An aspartate, set in a helix among mostly hydrophobic neighbours, marks this site on YtcD, a putative bacterial helix-turn-helix transcriptional regulator.

Target sequence: MRKQYTAITAATDAENALKLIEGRWKLLILFNLFGGQVKRFSELERHIPGISQKMLIQQLRQLEIDGLVKRIVHHQVPPKVEYCMTDWGQSLCPALDALLKWFELREELASKDISPMNHQS

Starting minibinder: MPASFFGLFQNRSLADQYRAAKRRGESDARLRELRAQAERVARLYEGREREELRESFRREIARA

Structure prediction before any mutation:
């Protein structure tokens, strides 16, 4: 059964969805995990310049809680902890591509619209 | 400019893993799993984008 929206519930759900990926670091972390990647904390830290260890811990915890990333613990000596995308997290890609297409349109319209009313002619 | 940046990015990552696995002589089951992952990515998209992702992955795994 497909979800039925009112304007209010659609706006609320869109806001909630956007909150899952908001901020400076979440999309960079997801980018490093897309494509079937499985990475340790140190590998993520190395591939995201400027992120502190505290921030990476916080962001990974939230992404796990939100169901986008899963934490894999290998009980061995020493313990090995890795991260990867969940299936649901992986399904974000088409939405991100749509967002990029929408954002690209901003530049196209700006290059054609030098004044607010110019396209009437 | 590619119509599906994130889709193509994932395909390239999977194709890199495929070529590395093949070079290392890893199992046919591992290679099939990587192809299955690429198909799951393609199926997240519709129409021409889906087919373009399938074609892109096939092209990438054929590279030396």
């Amino acid at each position: 059964m497909r979800k039925q929206y009112t304007a209010i519930t659609a706006a609320t759900d869109a806001e909630n969805a956007l909150k899952l990926i908001e901020g400076r670091w979440k999309l960079l972390i997801l980018f490093n995990l897309f494509g079937g990647q499985v990475k340790r904390f140190s590998e993520l830290e190395r591939h995201i310049p400027g992120i502190s260890q505290k921030m990476l811990i916080q962001q990974l915890r939230q992404l796990e809680i939100d169901g986008l990333v899963k934490r894999i613990v290998h009980h061995q000596v020493p313990p090995k902890v890795e991260y990867c995308m969940t299936d649901w997290g992986q399904s974000l890609c088409p939405a991100l591509d749509a967002l990029l297409k929408w954002f690209e349109l901003r530049e196209e319209l700006a290059s054609k619209d030098i004044s607010p009313m110019n396209h009437q002619s | 400019m590619p119509a599906s940046f994130f889709g193509l990015f994932q395909n390239r990552s999977l194709a890199d893993q495929y070529r590395a696995a093949k070079r290392r002589g890893e199992s046919d089951a591992r290679l099939r799993e990587l192809r299955a992952q690429a198909e799951r990515v393609a199926r997240l998209y519709e129409g021409r984008e889906r087919e373009e992702l399938r074609e892109s992955f096939r092209r990438e795994i054929a590279r030396a």

That aspartate is the target's Asp97, and all swaps are in the binder. Every structure and binding effect here is computed, and none is measured.

## Position 45

Does histidine in place of Tyr45 give the target a stronger partner than the starting design? No, a far weaker one is predicted. This loop tyrosine rests against the target's Cys93, Pro94 and Asp97 and hydrogen-bonds to the aspartate. The variant cannot be placed reliably, perhaps because histidine's shorter ring cannot do both jobs.

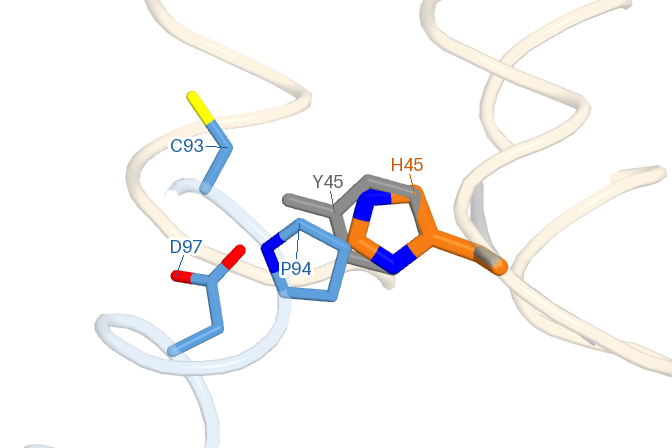
Histidine in place of Tyr45, laid onto the earlier pose by Cys93, Pro94 and Asp97, with the old side chain gray, the new orange and target residues blue. These views use one predicted model apiece and draw its polar contacts as dashes; the description keeps to bonds found in a majority of the models.

## Position 17

Is lysine in place of Gln17 an upgrade for binding? No, it's a predicted downgrade. This first-helix position trades a hydrogen bond to the target's Gly35 backbone for one to Gly36. A neutral amide may suit that loop better than a flexible, charged chain.

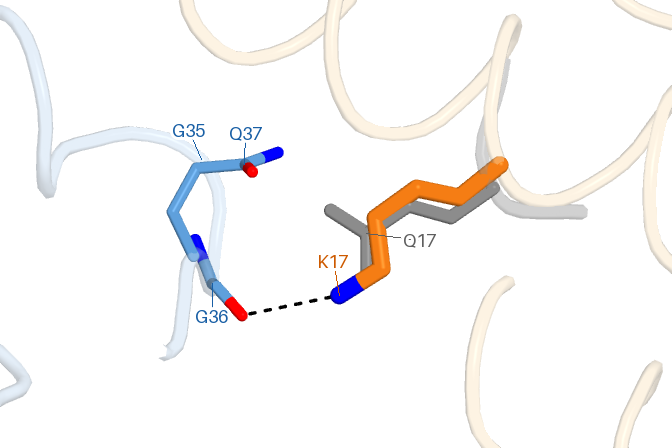
Lysine in place of Gln17, near the target's Gly35, Gly36 and Gln37.

## Positions 7 and 37

With asparagine in place of Gly7 and leucine in place of the binder's Gln37, is binding weaker or stronger? Much weaker, the prediction says. Gly7's backbone hydrogen-bonds to the target's Asp97, while the glutamine only grazes the target's Gly36. No dependable pose emerges. Crowding at Asp97 is plausible, but neither swap is tested alone.

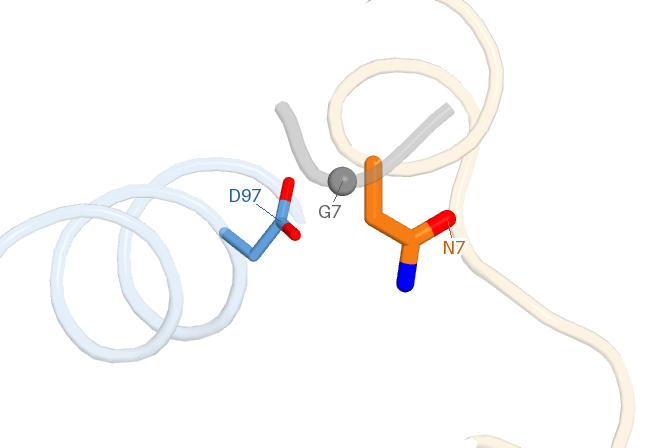
Asparagine in place of Gly7, by the target's Asp97.

## Positions 4 and 14

After alanine goes in place of both Ser4 and Leu14, does the binder hold more or less avidly? Less avidly, the model suggests. Ser4 only brushes the target's Asp97, whereas Leu14 covers its Gly35. Losing that cover may matter, though the swaps come together and the variant's pose is uncertain.

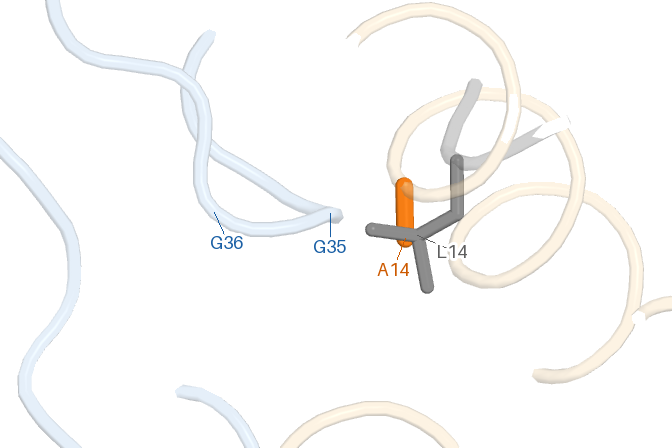
Alanine in place of Leu14, near the target's Gly35 and Gly36.

## Position 10

Does serine in place of Gln10 make a stronger partner? Yes, a far stronger one is predicted, and it becomes the running best. Glutamine lies against the target's Phe34, Gly35 and Cys93, hydrogen-bonding to the Gly35 backbone and Gln90. Serine keeps only the Gln90 bond. The binder's Val41 now meets Gln90, while its Ser13 loses a bond to the target's Gln37. Why would less contact help? Possibly a small side chain lets the helices settle more comfortably.

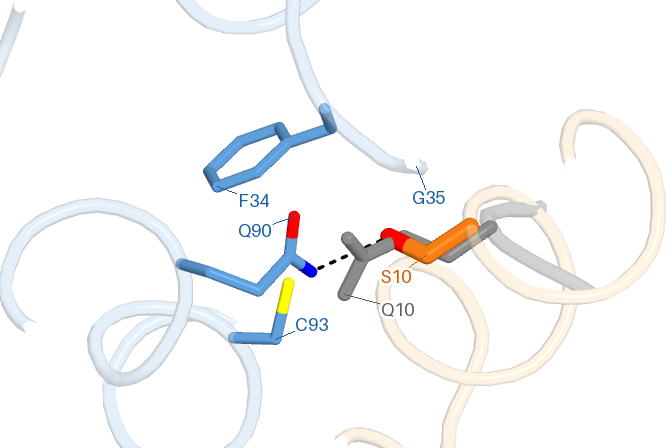
Serine in place of Gln10, among the target's Phe34, Gly35, Gln90 and Cys93.

## Positions 10 and 49

Is glutamine in place of both Ser10 and Glu49 an upgrade over the running best? No, it's a steep computed downgrade. Gln10 regains its old contacts, Val41 leaves the target's Gln90, and neutral Gln49 loses the salt bridge to the target's Lys101. Undoing the serine swap could explain much of this, so the bridge's share is unclear.

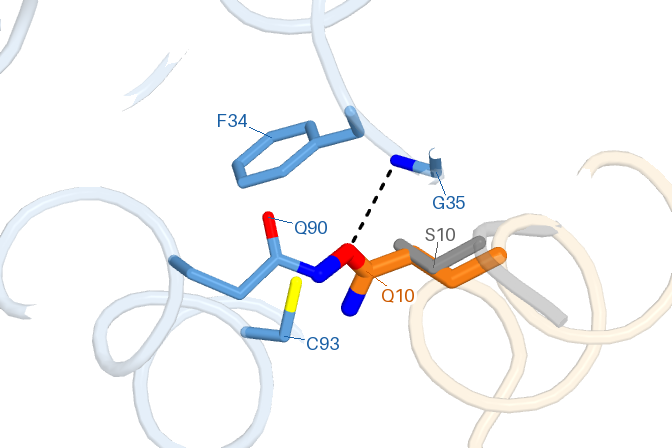
Glutamine in place of Ser10, among the target's Phe34, Gly35, Gln90 and Cys93.

## Positions 1 and 41

Would histidine in place of Met1, with threonine in place of Val41, bind weaker or stronger? Probably neither; the predictions are roughly equal, and the running best stands. The binder's tip loses contact with the target's Glu104. In the second helix, threonine hydrogen-bonds to the target's Gln90 where the similarly shaped valine simply packs.

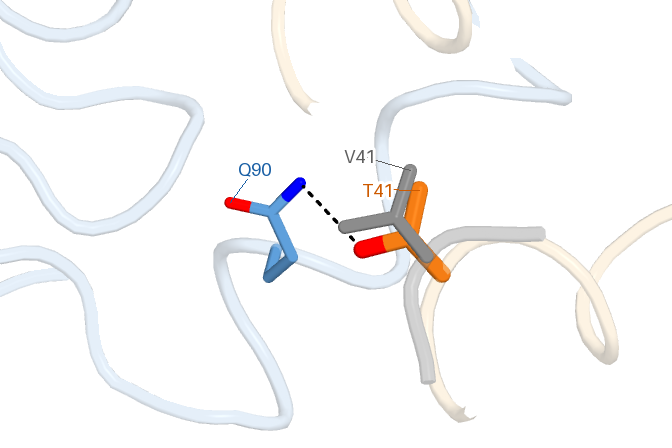
Threonine in place of Val41, by the target's Gln90.

## Position 6

With methionine in place of Phe6, is binding more or less avid? Apparently neither; modelled binding looks unchanged, so phenylalanine stays. Methionine keeps the contacts with the target's Phe34, Cys93, Leu96 and Asp97, trading Leu100 for Phe31. The binder's Met1 reaches Leu100 as Phe5 leaves it, and Gly7 loses its Asp97 bond. Hydrophobic bulk seems to serve here even without a ring.

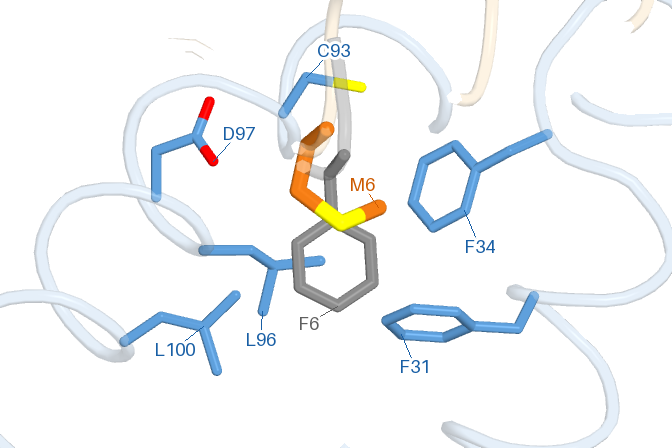
Methionine in place of Phe6, among the target's Phe31, Phe34, Cys93, Leu96, Asp97 and Leu100.

## Positions 1 and 44

Do phenylalanine in place of Met1 and tyrosine in place of Leu44 make a stronger partner? No, an equivalent one is predicted, and neither is kept. Position 1 again loses the target's Glu104. Tyrosine preserves leucine's packing against the target's Gln90, Ser91 and Pro94 and hydrogen-bonds to its Asp87 backbone, while the binder's Arg40 forms a salt bridge with Asp87. Exposed polar contacts may barely repay the water they displace.

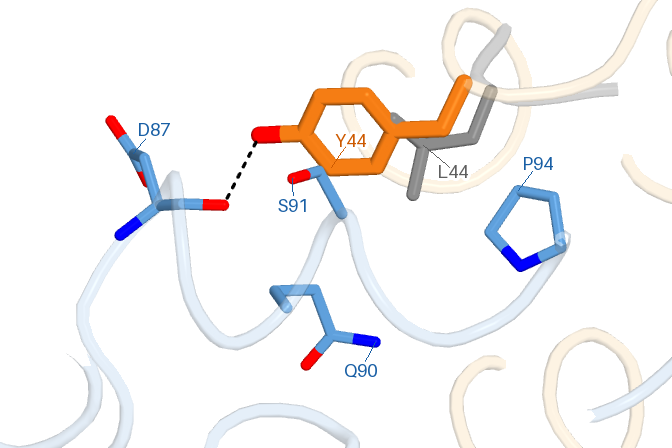
Tyrosine in place of Leu44, near the target's Asp87, Gln90, Ser91 and Pro94.

## Positions 6 and 9

Is tyrosine in place of both Phe6 and Phe9 an upgrade? Yes, it's a predicted upgrade, and both carry forward. Tyr6 keeps phenylalanine's contacts. Tyr9 still lies against the target's Phe31 and Phe34 but adds hydrogen bonds to the Phe31 backbone and the target's Gln37. Those bonds are a plausible cause, although neither swap is isolated.

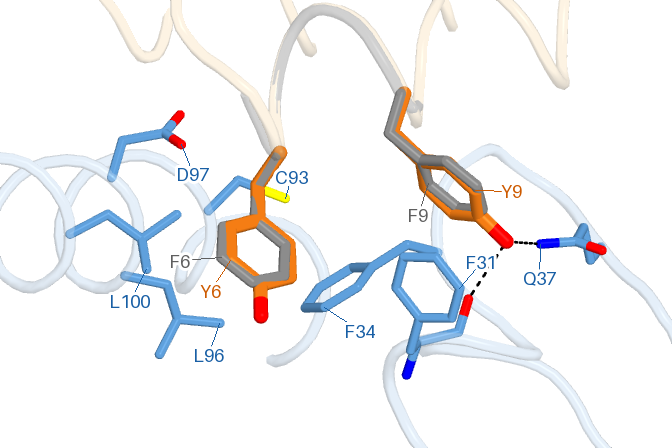
Tyrosine in place of Phe6 and Phe9, with the target's Phe31, Phe34, Gln37, Cys93, Leu96, Asp97 and Leu100.

## Positions 6 and 45

Would threonine in place of Tyr6, with isoleucine in place of Tyr45, bind weaker or stronger? Far weaker, by the computation, with no trustworthy pose. Threonine is probably too small for the target's patch around Phe34, Leu96 and Leu100, and isoleucine has no hydroxyl for its Asp97. Either could be responsible.

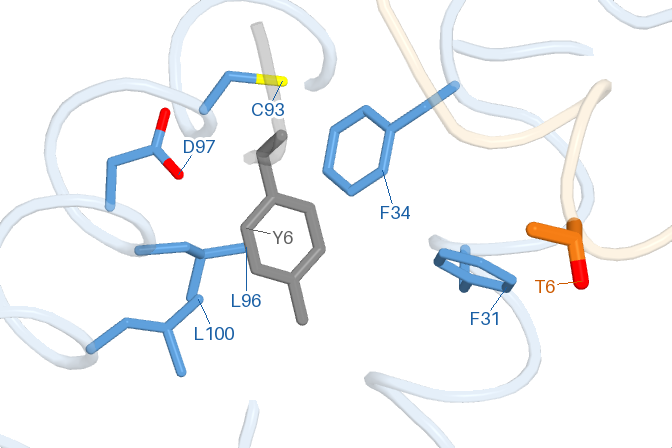
Threonine in place of Tyr6, laid onto the earlier pose near the target's Phe34, Leu96, Asp97 and Leu100.

## Position 4

After leucine goes in place of Ser4, is binding more or less avid? Neither, it seems; the prediction holds level and serine stays. Both side chains merely skim the target's Asp97, and the binder's Ala3 gains contact with the target's Leu100 and Lys101 to no evident benefit.

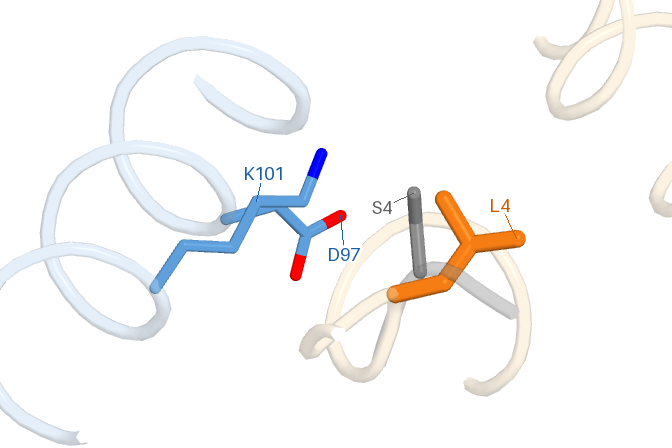
Leucine in place of Ser4, near the target's Asp97 and Lys101.

## Position 49

Does lysine in place of Glu49 give the target a stronger partner? No, a much weaker one is expected. This third-helix glutamate forms the salt bridge with the target's Lys101. Reversing its charge presumably turns attraction into repulsion, and the variant finds no convincing pose.

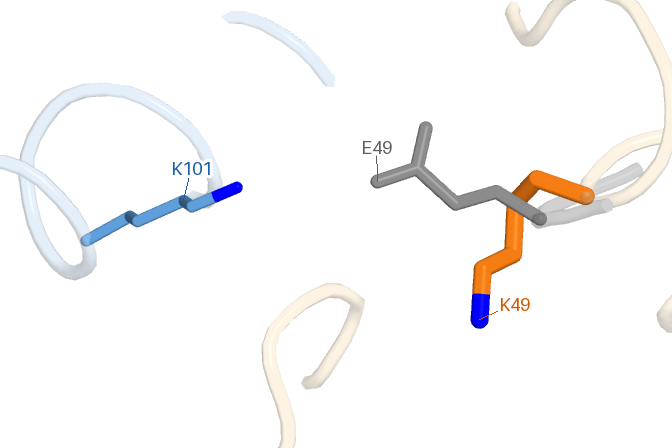
Lysine in place of Glu49, by the target's Lys101.

## Position 5

Is leucine in place of Phe5 an upgrade? No, it's a large predicted downgrade. The backbone bond to the target's Asp97 survives, but packing against its Phe31 and Leu100 vanishes. Leucine, though hydrophobic, apparently lacks the ring's reach and flat face.

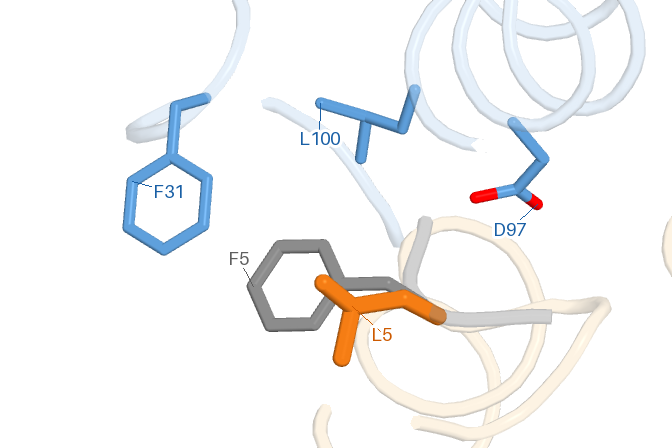
Leucine in place of Phe5, near the target's Phe31, Asp97 and Leu100.

## Positions 1 and 9

Would serine in place of Met1, with histidine in place of Tyr9, bind weaker or stronger? Stronger, the model says, and this becomes the running best. Ser1 grazes the target's Glu104, where methionine by now has no stable contact. His9 keeps the packing and backbone bond with the target's Phe31 but gives up its Phe34 and Gln37, and the binder's Tyr6 gains Phe31. The contacts don't clearly explain the gain or assign it to either swap.

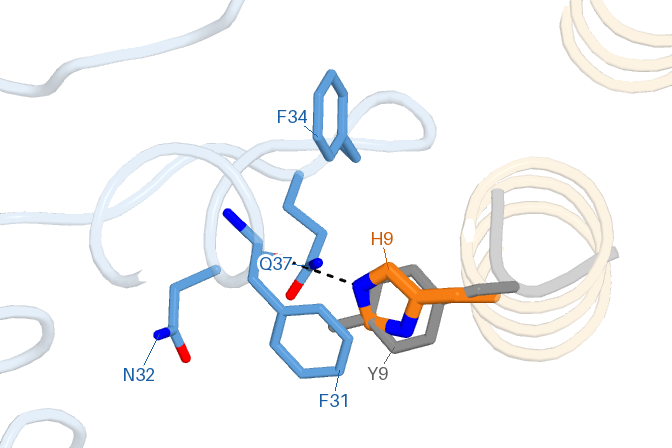
Histidine in place of Tyr9, near the target's Phe31, Asn32, Phe34 and Gln37.

## Positions 3 and 14

With arginine in place of Ala3 and isoleucine in place of Leu14, is binding more or less avid? Apparently neither; computed binding is about the same, and neither is kept. Arginine, like alanine, hardly meets the target's Asp97 and Lys101, and isoleucine covers its Gly35 as leucine does.

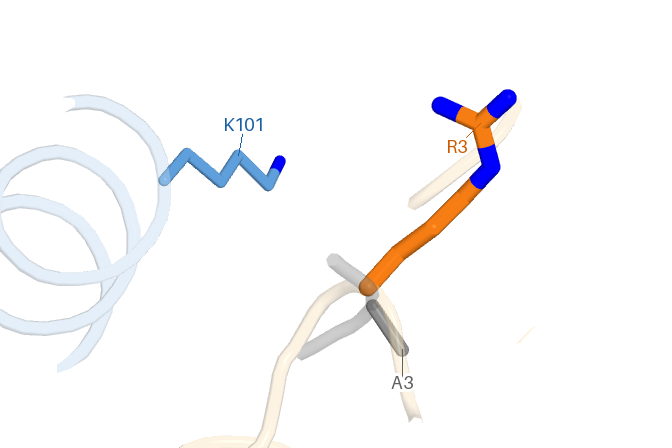
Arginine in place of Ala3, near the target's Lys101.

## What this target wants

The overall best carries Ser1, Tyr6, His9 and Ser10. It is predicted to bind far better than the start, with a confidently modelled interface.

Final sequence: SPASFYGLHSNRSLADQYRAAKRRGESDARLRELRAQAERVARLYEGREREELRESFRREIARA

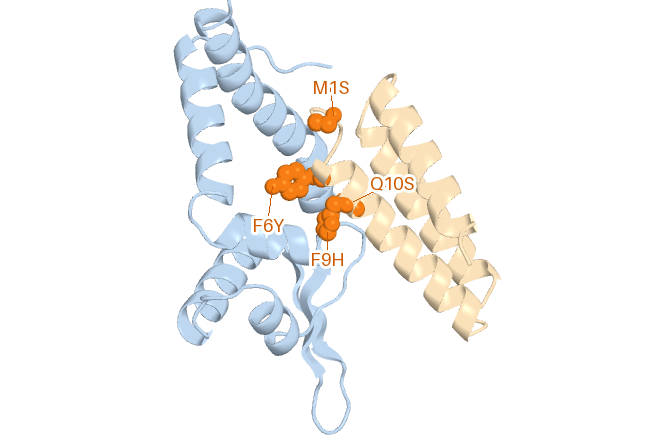
The final complex, target pale blue and binder pale orange, with side chains that differ from the start as orange spheres.

The predictions favor a first helix that offers the backbone of binder positions 5 to 7 to the target's Asp97. Position 5 wants phenylalanine against the target's Phe31 and Leu100, and position 6 a large, mostly hydrophobic side chain. The favored designs have a hydrogen-bonding ring at 9, a small serine at 10 facing the target's Gln90, and a branched hydrophobe at 14 and glutamine at 17 by its Gly35.

Farther along, they favor tyrosine at 45 for the target's Pro94 and Asp97, and glutamate at 49 for its Lys101. Positions 3, 4, 41 and 44 appear more tolerant. The predictions disfavor leucine at 5, glutamine at 10, lysine at 17 or 49 and histidine at 45, and, less certainly, a side chain at 7 or a small one at 6 or 14.